The target is a GSKIP domain-containing protein from Smittium megazygosporum.

Target sequence: MQDLNEELENSLKDHSYGILGYRILQSDKESSPRAYVDLLEGVTLLLQISIRGYNTVEIESNGTDNAATGKIKVGSTYESLTALLRQNSGGFREKMYTELYSALEKVKNE

Starting nanobody, numbered sequentially along the chain: QVQLQESGGGLVQAGGSLRLSCAASAATFTVLLMGWYRQAPGKERAAAAAASEFGTTYAADSVKGRFTISRDNAKNTVYLQMNSLKPEDTAVYYCAAFVDSDLRKLYWGQGTQVTVSS

Folding the sequences together gives this model.
Amino acid sequence: MQDLNEELENSLKDHSYGILGYRILQSDKESSPRAYVDLLEGVTLLLQISIRGYNTVEIESNGTDNAATGKIKVGSTYESLTALLRQNSGGFREKMYTELYSALEKVKNE
Amino acid sequence: QVQLQESGGGLVQAGGSLRLSCAASAATFTVLLMGWYRQAPGKERAAAAAASEFGTTYAADSVKGRFTISRDNAKNTVYLQMNSLKPEDTAVYYCAAFVDSDLRKLYWGQGTQVTVSS
Repeated sequence: MQDLNEELENSLKDHSYGILGYRILQSDKESSPRAYVDLLEGVTLLLQISIRGYNTVEIESNGTDNAATGKIKVGSTYESLTALLRQNSGGFREKMYTELYSALEKVKNE
Repeated sequence: QVQLQESGGGLVQAGGSLRLSCAASAATFTVLLMGWYRQAPGKERAAAAAASEFGTTYAADSVKGRFTISRDNAKNTVYLQMNSLKPEDTAVYYCAAFVDSDLRKLYWGQGTQVTVSS
């Protein structure tokens, strides 16, 4: 099994198309890995991965009252980073569906 | 695991209509995008139409205006209404879906034959 640090980094790279950026925090090997994730809405999440999945530990607003901030669920665990971001970021959802529609047109005979 | 079950294929005269259905079983995952690919004899499999969980749709230029896709999220089922069918629409039609576990993996049904006779 990959360790959770590698899983977090790989997952964040795979989702970079739909976020402004991320910073992976240094953690000891006994702690669940964490990262700051900057959403397109101008909100920053403190994200954590564990054996149970992905959850948001904390939310930082960049000084903007944003309806997206009120819709973000702290503490809920999602089976995938996709599920977490899709549920918590409208901007991510838009980018995700753009990627999916593009992938539809590129599928070849397998 | 995700399983897709198609139905509704068959033989129809040119100008006729058929309605395809595809039901997805995806106990732990959300089905993000469901749709239909088709593969005509001697051709590569190509997307025909798709619908997102929000109801936004895609249709290939070759079928726009003739095929209508709709989706019932409560049943995880997508429908393809095919009108004004042409012999060129003859193909195996495959239901396909992306789910939220891995956006790079497309799940496929077994396919249903649509044959349009002139």

All structures here are computed, so every effect on binding is a prediction rather than a measurement.

What does L103P do in the binder's CDR3?

Result: Predicted affinity is about the same, and the starting design remains the baseline, the best design so far. Leu103 rests against target Thr82, Met96 and Leu100, whereas proline reaches only Thr82. Binder Tyr58 also loses contact with target Glu105. These contacts appear dispensable.

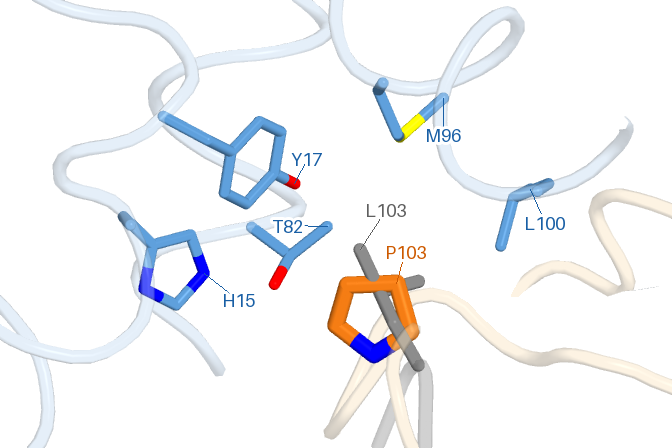
L103P, with the old side chain in gray, the new one in orange, and target residues including Thr82, Met96 and Leu100 in blue. Dashes in these pictures mark polar contacts in a single prediction; the text counts only contacts that most of the models share.

What happens with E53R/T56R in CDR2?

Result: The pair is predicted to destabilize the complex. In the baseline, Glu53 forms a salt bridge with target Arg86 and a hydrogen bond to target Tyr97, while Thr56 hydrogen-bonds to target Tyr101. The mutant cannot be placed reliably on the target. Repulsion between Arg53 and Arg86 is a plausible cause, though this mutant does not separate the two changes.

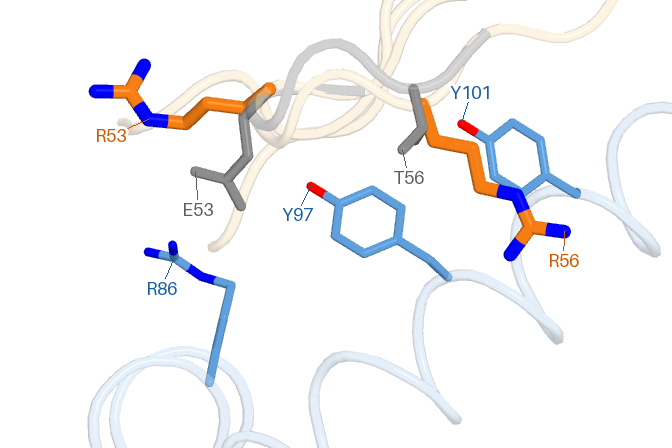
E53R/T56R laid onto the baseline pose, beside target Arg86, Tyr97 and Tyr101.

How does F98H fare in CDR3?

Result: Predicted affinity falls. Phe98 lies against target Leu100, and the histidine mutant has no dependable binding geometry. Histidine keeps a flat ring but is smaller and more polar, which probably suits a leucine neighbor less well.

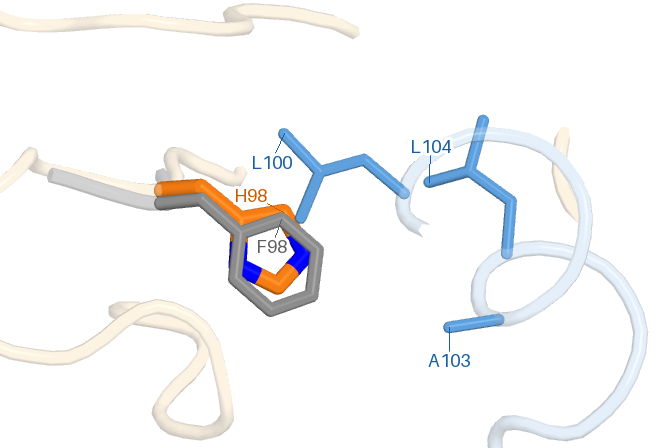
F98H near target Leu100, Ala103 and Leu104.

And F98M at the same position?

Result: This change is predicted to destabilize the complex. The model leaves it uncertain whether methionine takes over the contact with target Leu100. Since methionine is nonpolar but flexible, hydrophobicity alone seems insufficient, and the broad, rigid phenyl ring may matter.

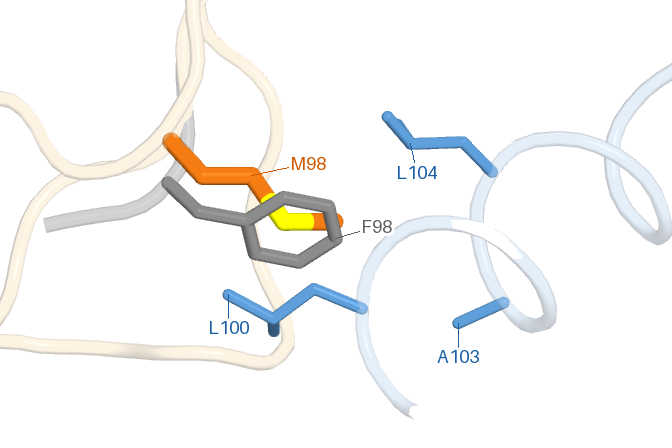
F98M with target Leu100, Ala103 and Leu104.

What is the effect of E53D in CDR2?

Result: Predicted affinity holds roughly steady, and the baseline stays. The shorter aspartate keeps the salt bridge to target Arg86 and the hydrogen bond to target Tyr97, but no longer packs against that tyrosine. Binder Thr30 and Leu32 lose some contacts too. The negative charge seems to count for more than side-chain length.

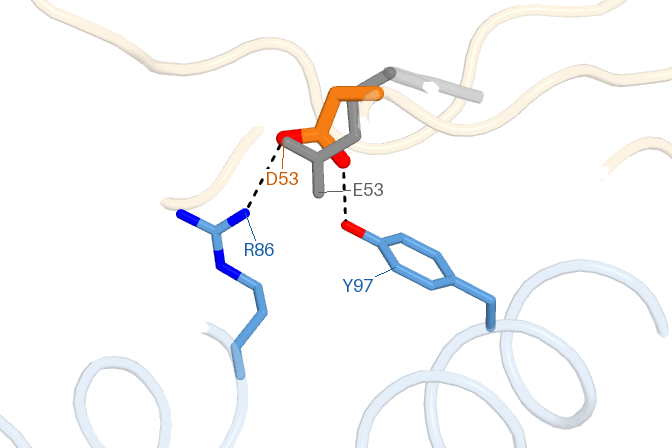
E53D beside target Arg86 and Tyr97.

What follows from L33R/L103G, in CDR1 and CDR3?

Result: Predicted affinity falls. Leu33 normally nestles against target Leu100, Tyr101 and Leu104, and Leu103 against target Thr82, Met96 and Leu100. No trustworthy arrangement emerges for the mutant. A charge on that hydrophobic patch is a likely cost, but glycine also removes packing and may loosen the loop.

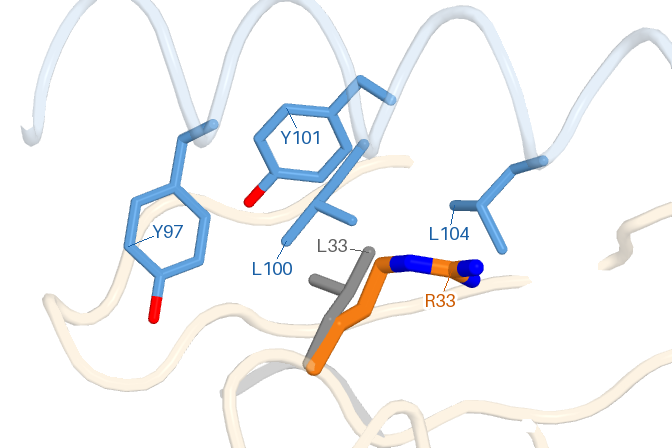
L33R overlaid on the baseline pose, among target Tyr97, Leu100, Tyr101 and Leu104.

How about L32A/F54W, in CDR1 and CDR2?

Result: Together they are predicted to destabilize the complex. Leu32 touches target Arg86, Met96, Tyr97 and Leu100, and Phe54 lies against target Arg93 and Tyr97. The mutant's placement is uncertain. Alanine could leave a gap, or tryptophan could crowd its neighbors, and neither change can be singled out.

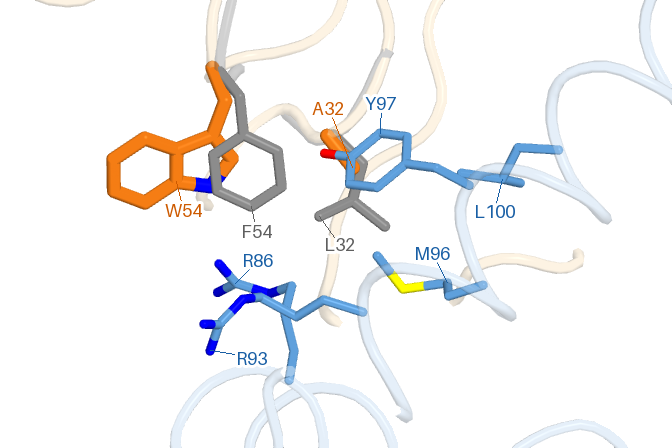
L32A/F54W laid onto the baseline pose, with target Arg86, Arg93, Met96, Tyr97 and Leu100.

What does L33V do in CDR1?

Result: Predicted affinity falls. Leucine's packing against target Leu100, Tyr101 and Leu104 gives way to a poorly defined complex. Valine is also nonpolar, but it is shorter and branches next to the backbone, so it may not reach this face of the target helix.

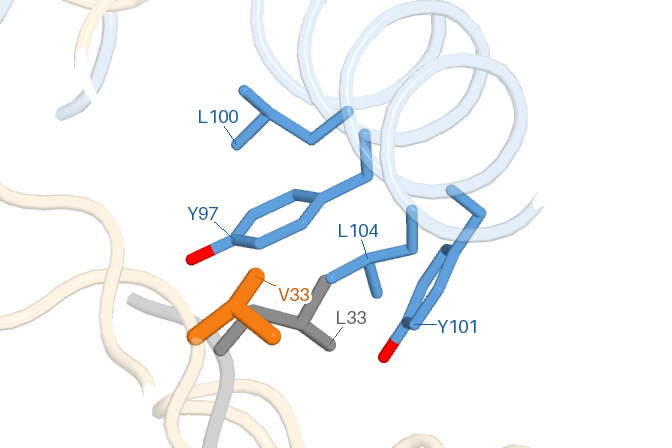
L33V among target Tyr97, Leu100, Tyr101 and Leu104.

And L33N?

Result: Asparagine is predicted to destabilize the complex. It roughly resembles leucine in shape, but would present a polar amide to target Leu100, Tyr101 and Leu104, and the model finds no convincing fit. Taken with valine, this suggests that position 33 needs both reach and a nonpolar tip.

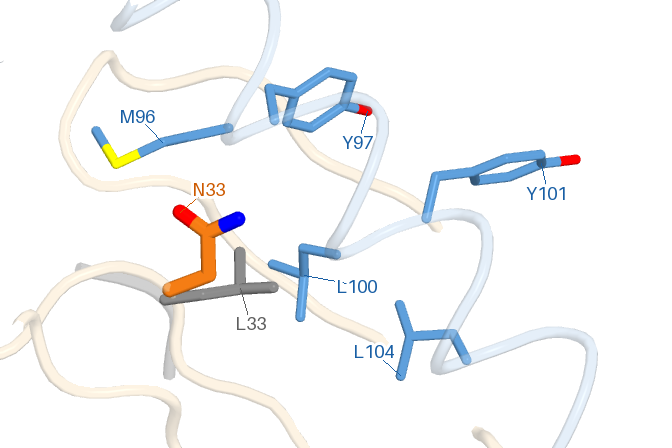
L33N near target Met96, Tyr97, Leu100, Tyr101 and Leu104.

What comes of T56R/L103M, in CDR2 and CDR3?

Result: Predicted affinity is essentially unchanged, and neither change is kept. Arg56 gives up threonine's hydrogen bonds to target Tyr101 and only grazes target Tyr97. Met103 retains target Met96 and Leu100 while exchanging Thr82 for Tyr17. Elsewhere, binder Phe98 gains target Ala103, and binder Asp100 loses its backbone hydrogen bond to target Ser80. Tolerance of Arg56 here hints that E53R was the costlier half of E53R/T56R.

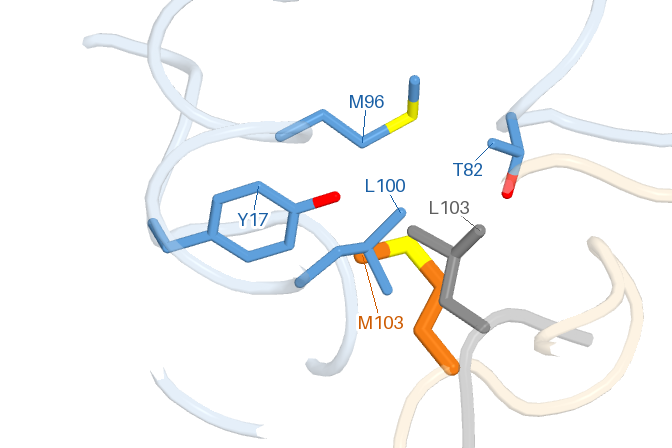
L103M with target Tyr17, Thr82, Met96 and Leu100.

How does Y58N in CDR2 affect the complex?

Result: Predicted affinity falls. Tyr58 spans target Tyr101, Leu104 and Glu105 and hydrogen-bonds to the glutamate. With asparagine, the binder's position is unresolved. A small amide can still form hydrogen bonds, but probably cannot replace the ring's packing surface.

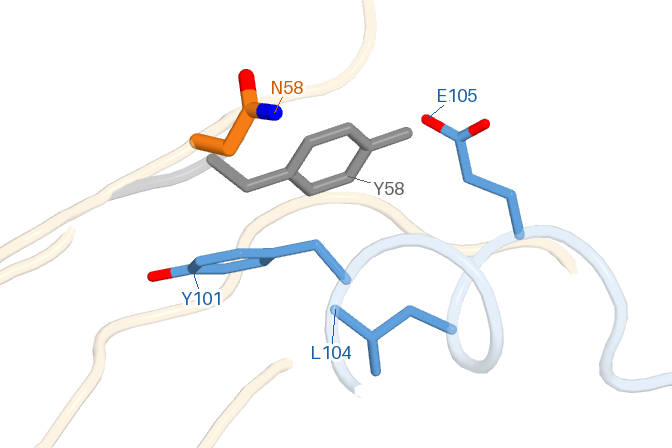
Y58N overlaid on the baseline pose, beside target Tyr101, Leu104 and Glu105.

What happens with D100L in CDR3?

Result: Predicted affinity rises, and this mutant becomes the baseline. Asp100 has a salt bridge with target Arg86 and a backbone hydrogen bond to target Ser80. Leucine trades these for packing against target Thr82 and Ala83. Binder Phe98 also gains target Ala103, while binder Thr30 stops packing against Arg86. A charged group must shed water to enter an interface, so nonpolar packing may be the better bargain here, especially as binder Glu53 already pairs with Arg86.

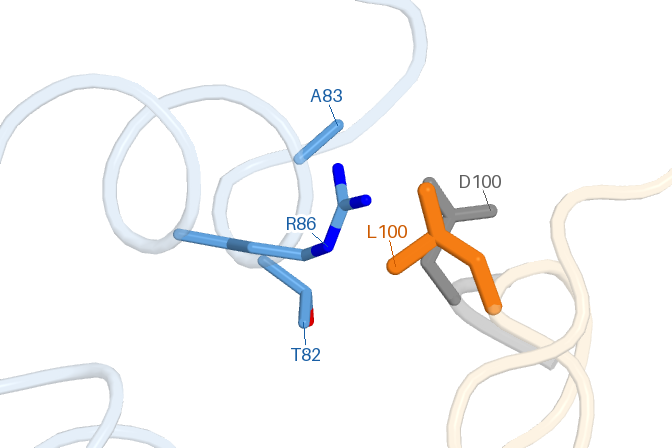
D100L beside target Thr82, Ala83 and Arg86.

With D100L in place, what does Y58F/R104I do in CDR2 and CDR3?

Result: The pair is predicted to stabilize the complex, and both changes join the baseline. In the D100L design, Tyr58 touches only target Tyr101, whereas Phe58, lacking the hydroxyl, meets target Tyr97, Thr98 and Tyr101. Neither arginine nor isoleucine at binder position 104 makes a consistent contact. Binder Ala47 and Ala50 also come against Tyr101, while binder Leu32 loses target Arg86 and Tyr97. Closer packing around Tyr101 could explain the gain, but neither change is tested alone.

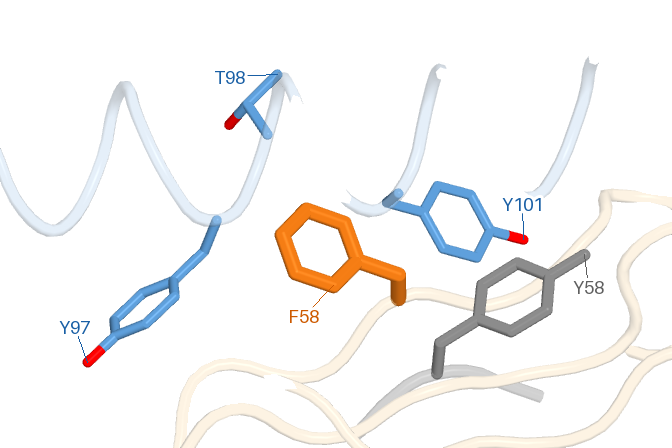
Y58F with target Tyr97, Thr98 and Tyr101.

What is the effect of L106F in CDR3?

Result: Predicted affinity rises, so Phe106 is carried forward. Both side chains lean on target Leu104, and the contact differences lie elsewhere. Binder Phe98 picks up target Ala103, and binder Ile104 settles against target Thr82 and Leu100 as binder Leu103 leaves them. Binder Leu100 loses a contact with target Arg86. The larger ring may help by altering how the whole loop sits.

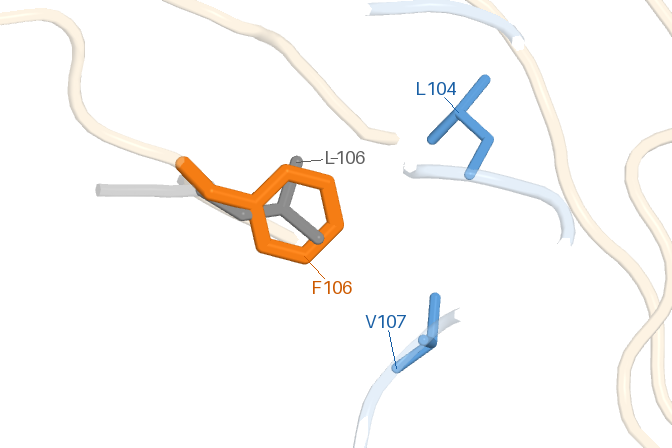
L106F near target Leu104 and Val107.

How does I104P fare in the same loop?

Result: Predicted affinity falls sharply. Ile104 packs against target Thr82 and Leu100, but proline finds no lasting partner. Binder Phe98 also loses target Ala103 and Leu104, and new contacts elsewhere, including with target Arg86, do not compensate. Proline restricts the backbone, so it may distort CDR3 as well as removing direct packing.

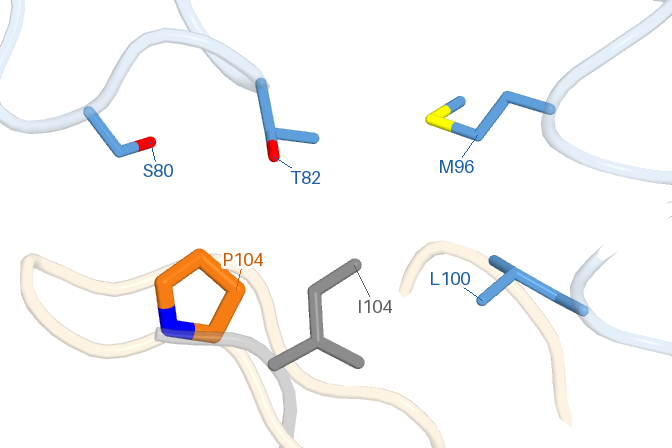
I104P with target Ser80, Thr82, Met96 and Leu100.

What does T56I do in CDR2?

Result: It is predicted to destabilize the complex greatly. In this baseline, Thr56 hydrogen-bonds to target Glu94. Isoleucine instead presses against target Glu94 and Tyr97, and binder Ile104 loses target Leu100. Covering a carboxylate with a nonpolar group may be costly. Arginine, tolerated here alongside L103M, is polar and was tried when Thr56 had a different partner.

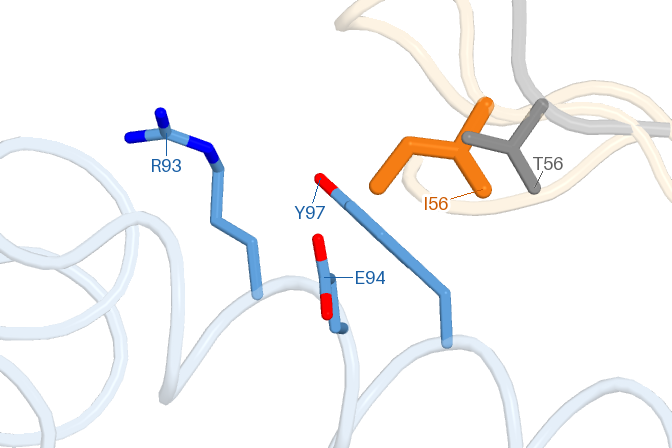
T56I beside target Arg93, Glu94 and Tyr97.

What about F98L in CDR3?

Result: Predicted affinity falls steeply. Phe98 now covers target Leu100, Ala103 and Leu104, and the leucine mutant yields no reliable model of the complex. Histidine, methionine and leucine all fall short, which suggests that this patch favors a large, nonpolar aromatic ring.

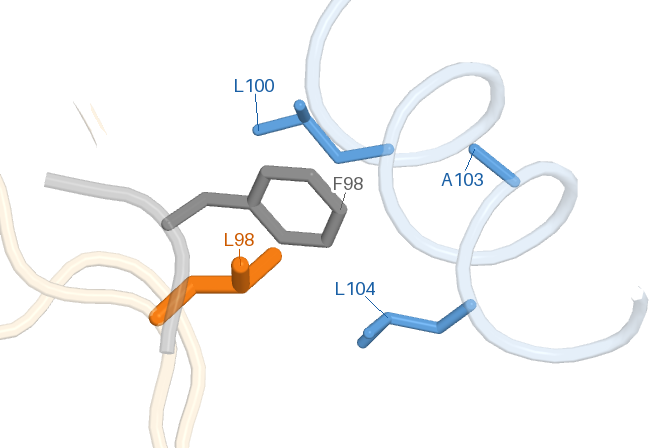
F98L among target Leu100, Ala103 and Leu104.

What happens with F54I/F58W in CDR2?

Result: The pair is predicted to destabilize the complex and is not kept. Ile54 retains target Tyr97 but loses phenylalanine's contact with target Arg93. Trp58 touches target Tyr101 and Leu104, giving up Tyr97 and Thr98. Hydrogen bonds from binder Thr56 to target Glu94 and from binder Ala60 to target Tyr101 also disappear, although binder Leu32 regains Tyr97. The fit of CDR2 seems disturbed, and either change could be responsible.

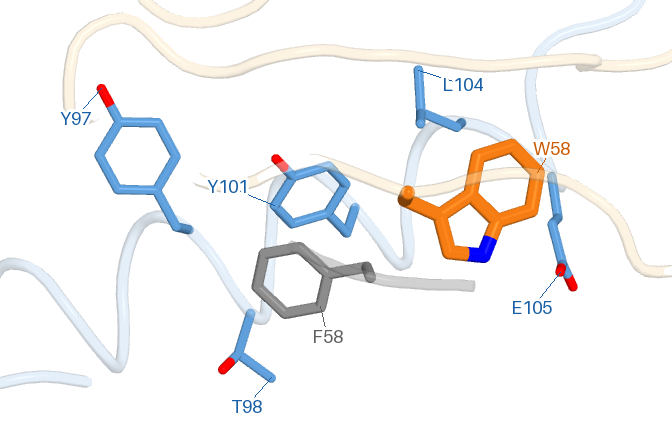
F58W with target Tyr97, Thr98, Tyr101, Leu104 and Glu105.

Which design comes out best overall?

It carries Y58F/D100L/R104I/L106F. Its predicted affinity is far above that of the start, and its interface is modeled with moderate confidence.

Final sequence: QVQLQESGGGLVQAGGSLRLSCAASAATFTVLLMGWYRQAPGKERAAAAAASEFGTTFAADSVKGRFTISRDNAKNTVYLQMNSLKPEDTAVYYCAAFVLSDLIKFYWGQGTQVTVSS

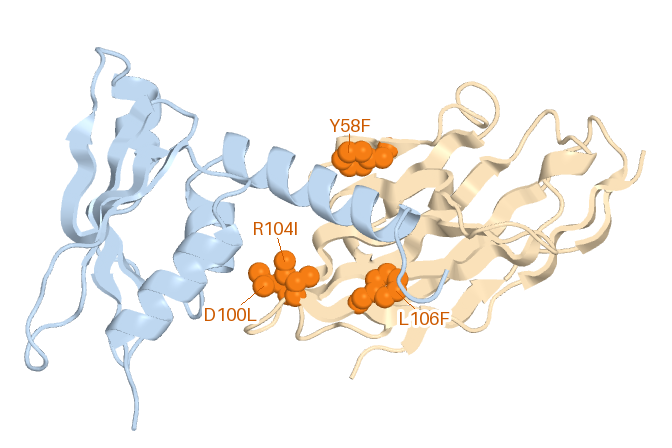
The whole final complex, with the target in pale blue, the binder in pale orange, and the side chains of Y58F/D100L/R104I/L106F as orange spheres.

What does this target want from a binder?

The predictions favor well-fitted nonpolar side chains along the target's helical surface from Met96 to Leu104. Binder Leu33 covers target Leu100 and Tyr101, and binder Phe98 covers target Leu100, Ala103 and Leu104; no replacement tried matches either. Binder Phe58 lies against target Tyr97, Thr98 and Tyr101, with binder Leu32 and Phe54 extending the packing, although the evidence for these three comes from paired changes. In CDR3, the models favor leucine at 100 against target Thr82 and Ala83, phenylalanine at 106 against target Leu104, and isoleucine over proline at 104. Binder position 103 appears more forgiving.

They also favor an acidic residue at binder position 53 for target Arg86 and Tyr97, and a hydrogen-bonding threonine at 56 for target Glu94. The predictions argue against shortening Leu33 or making it polar, replacing Phe98, removing the ring at 58, putting isoleucine at 56 or proline at 104, and probably against a positive charge at 53.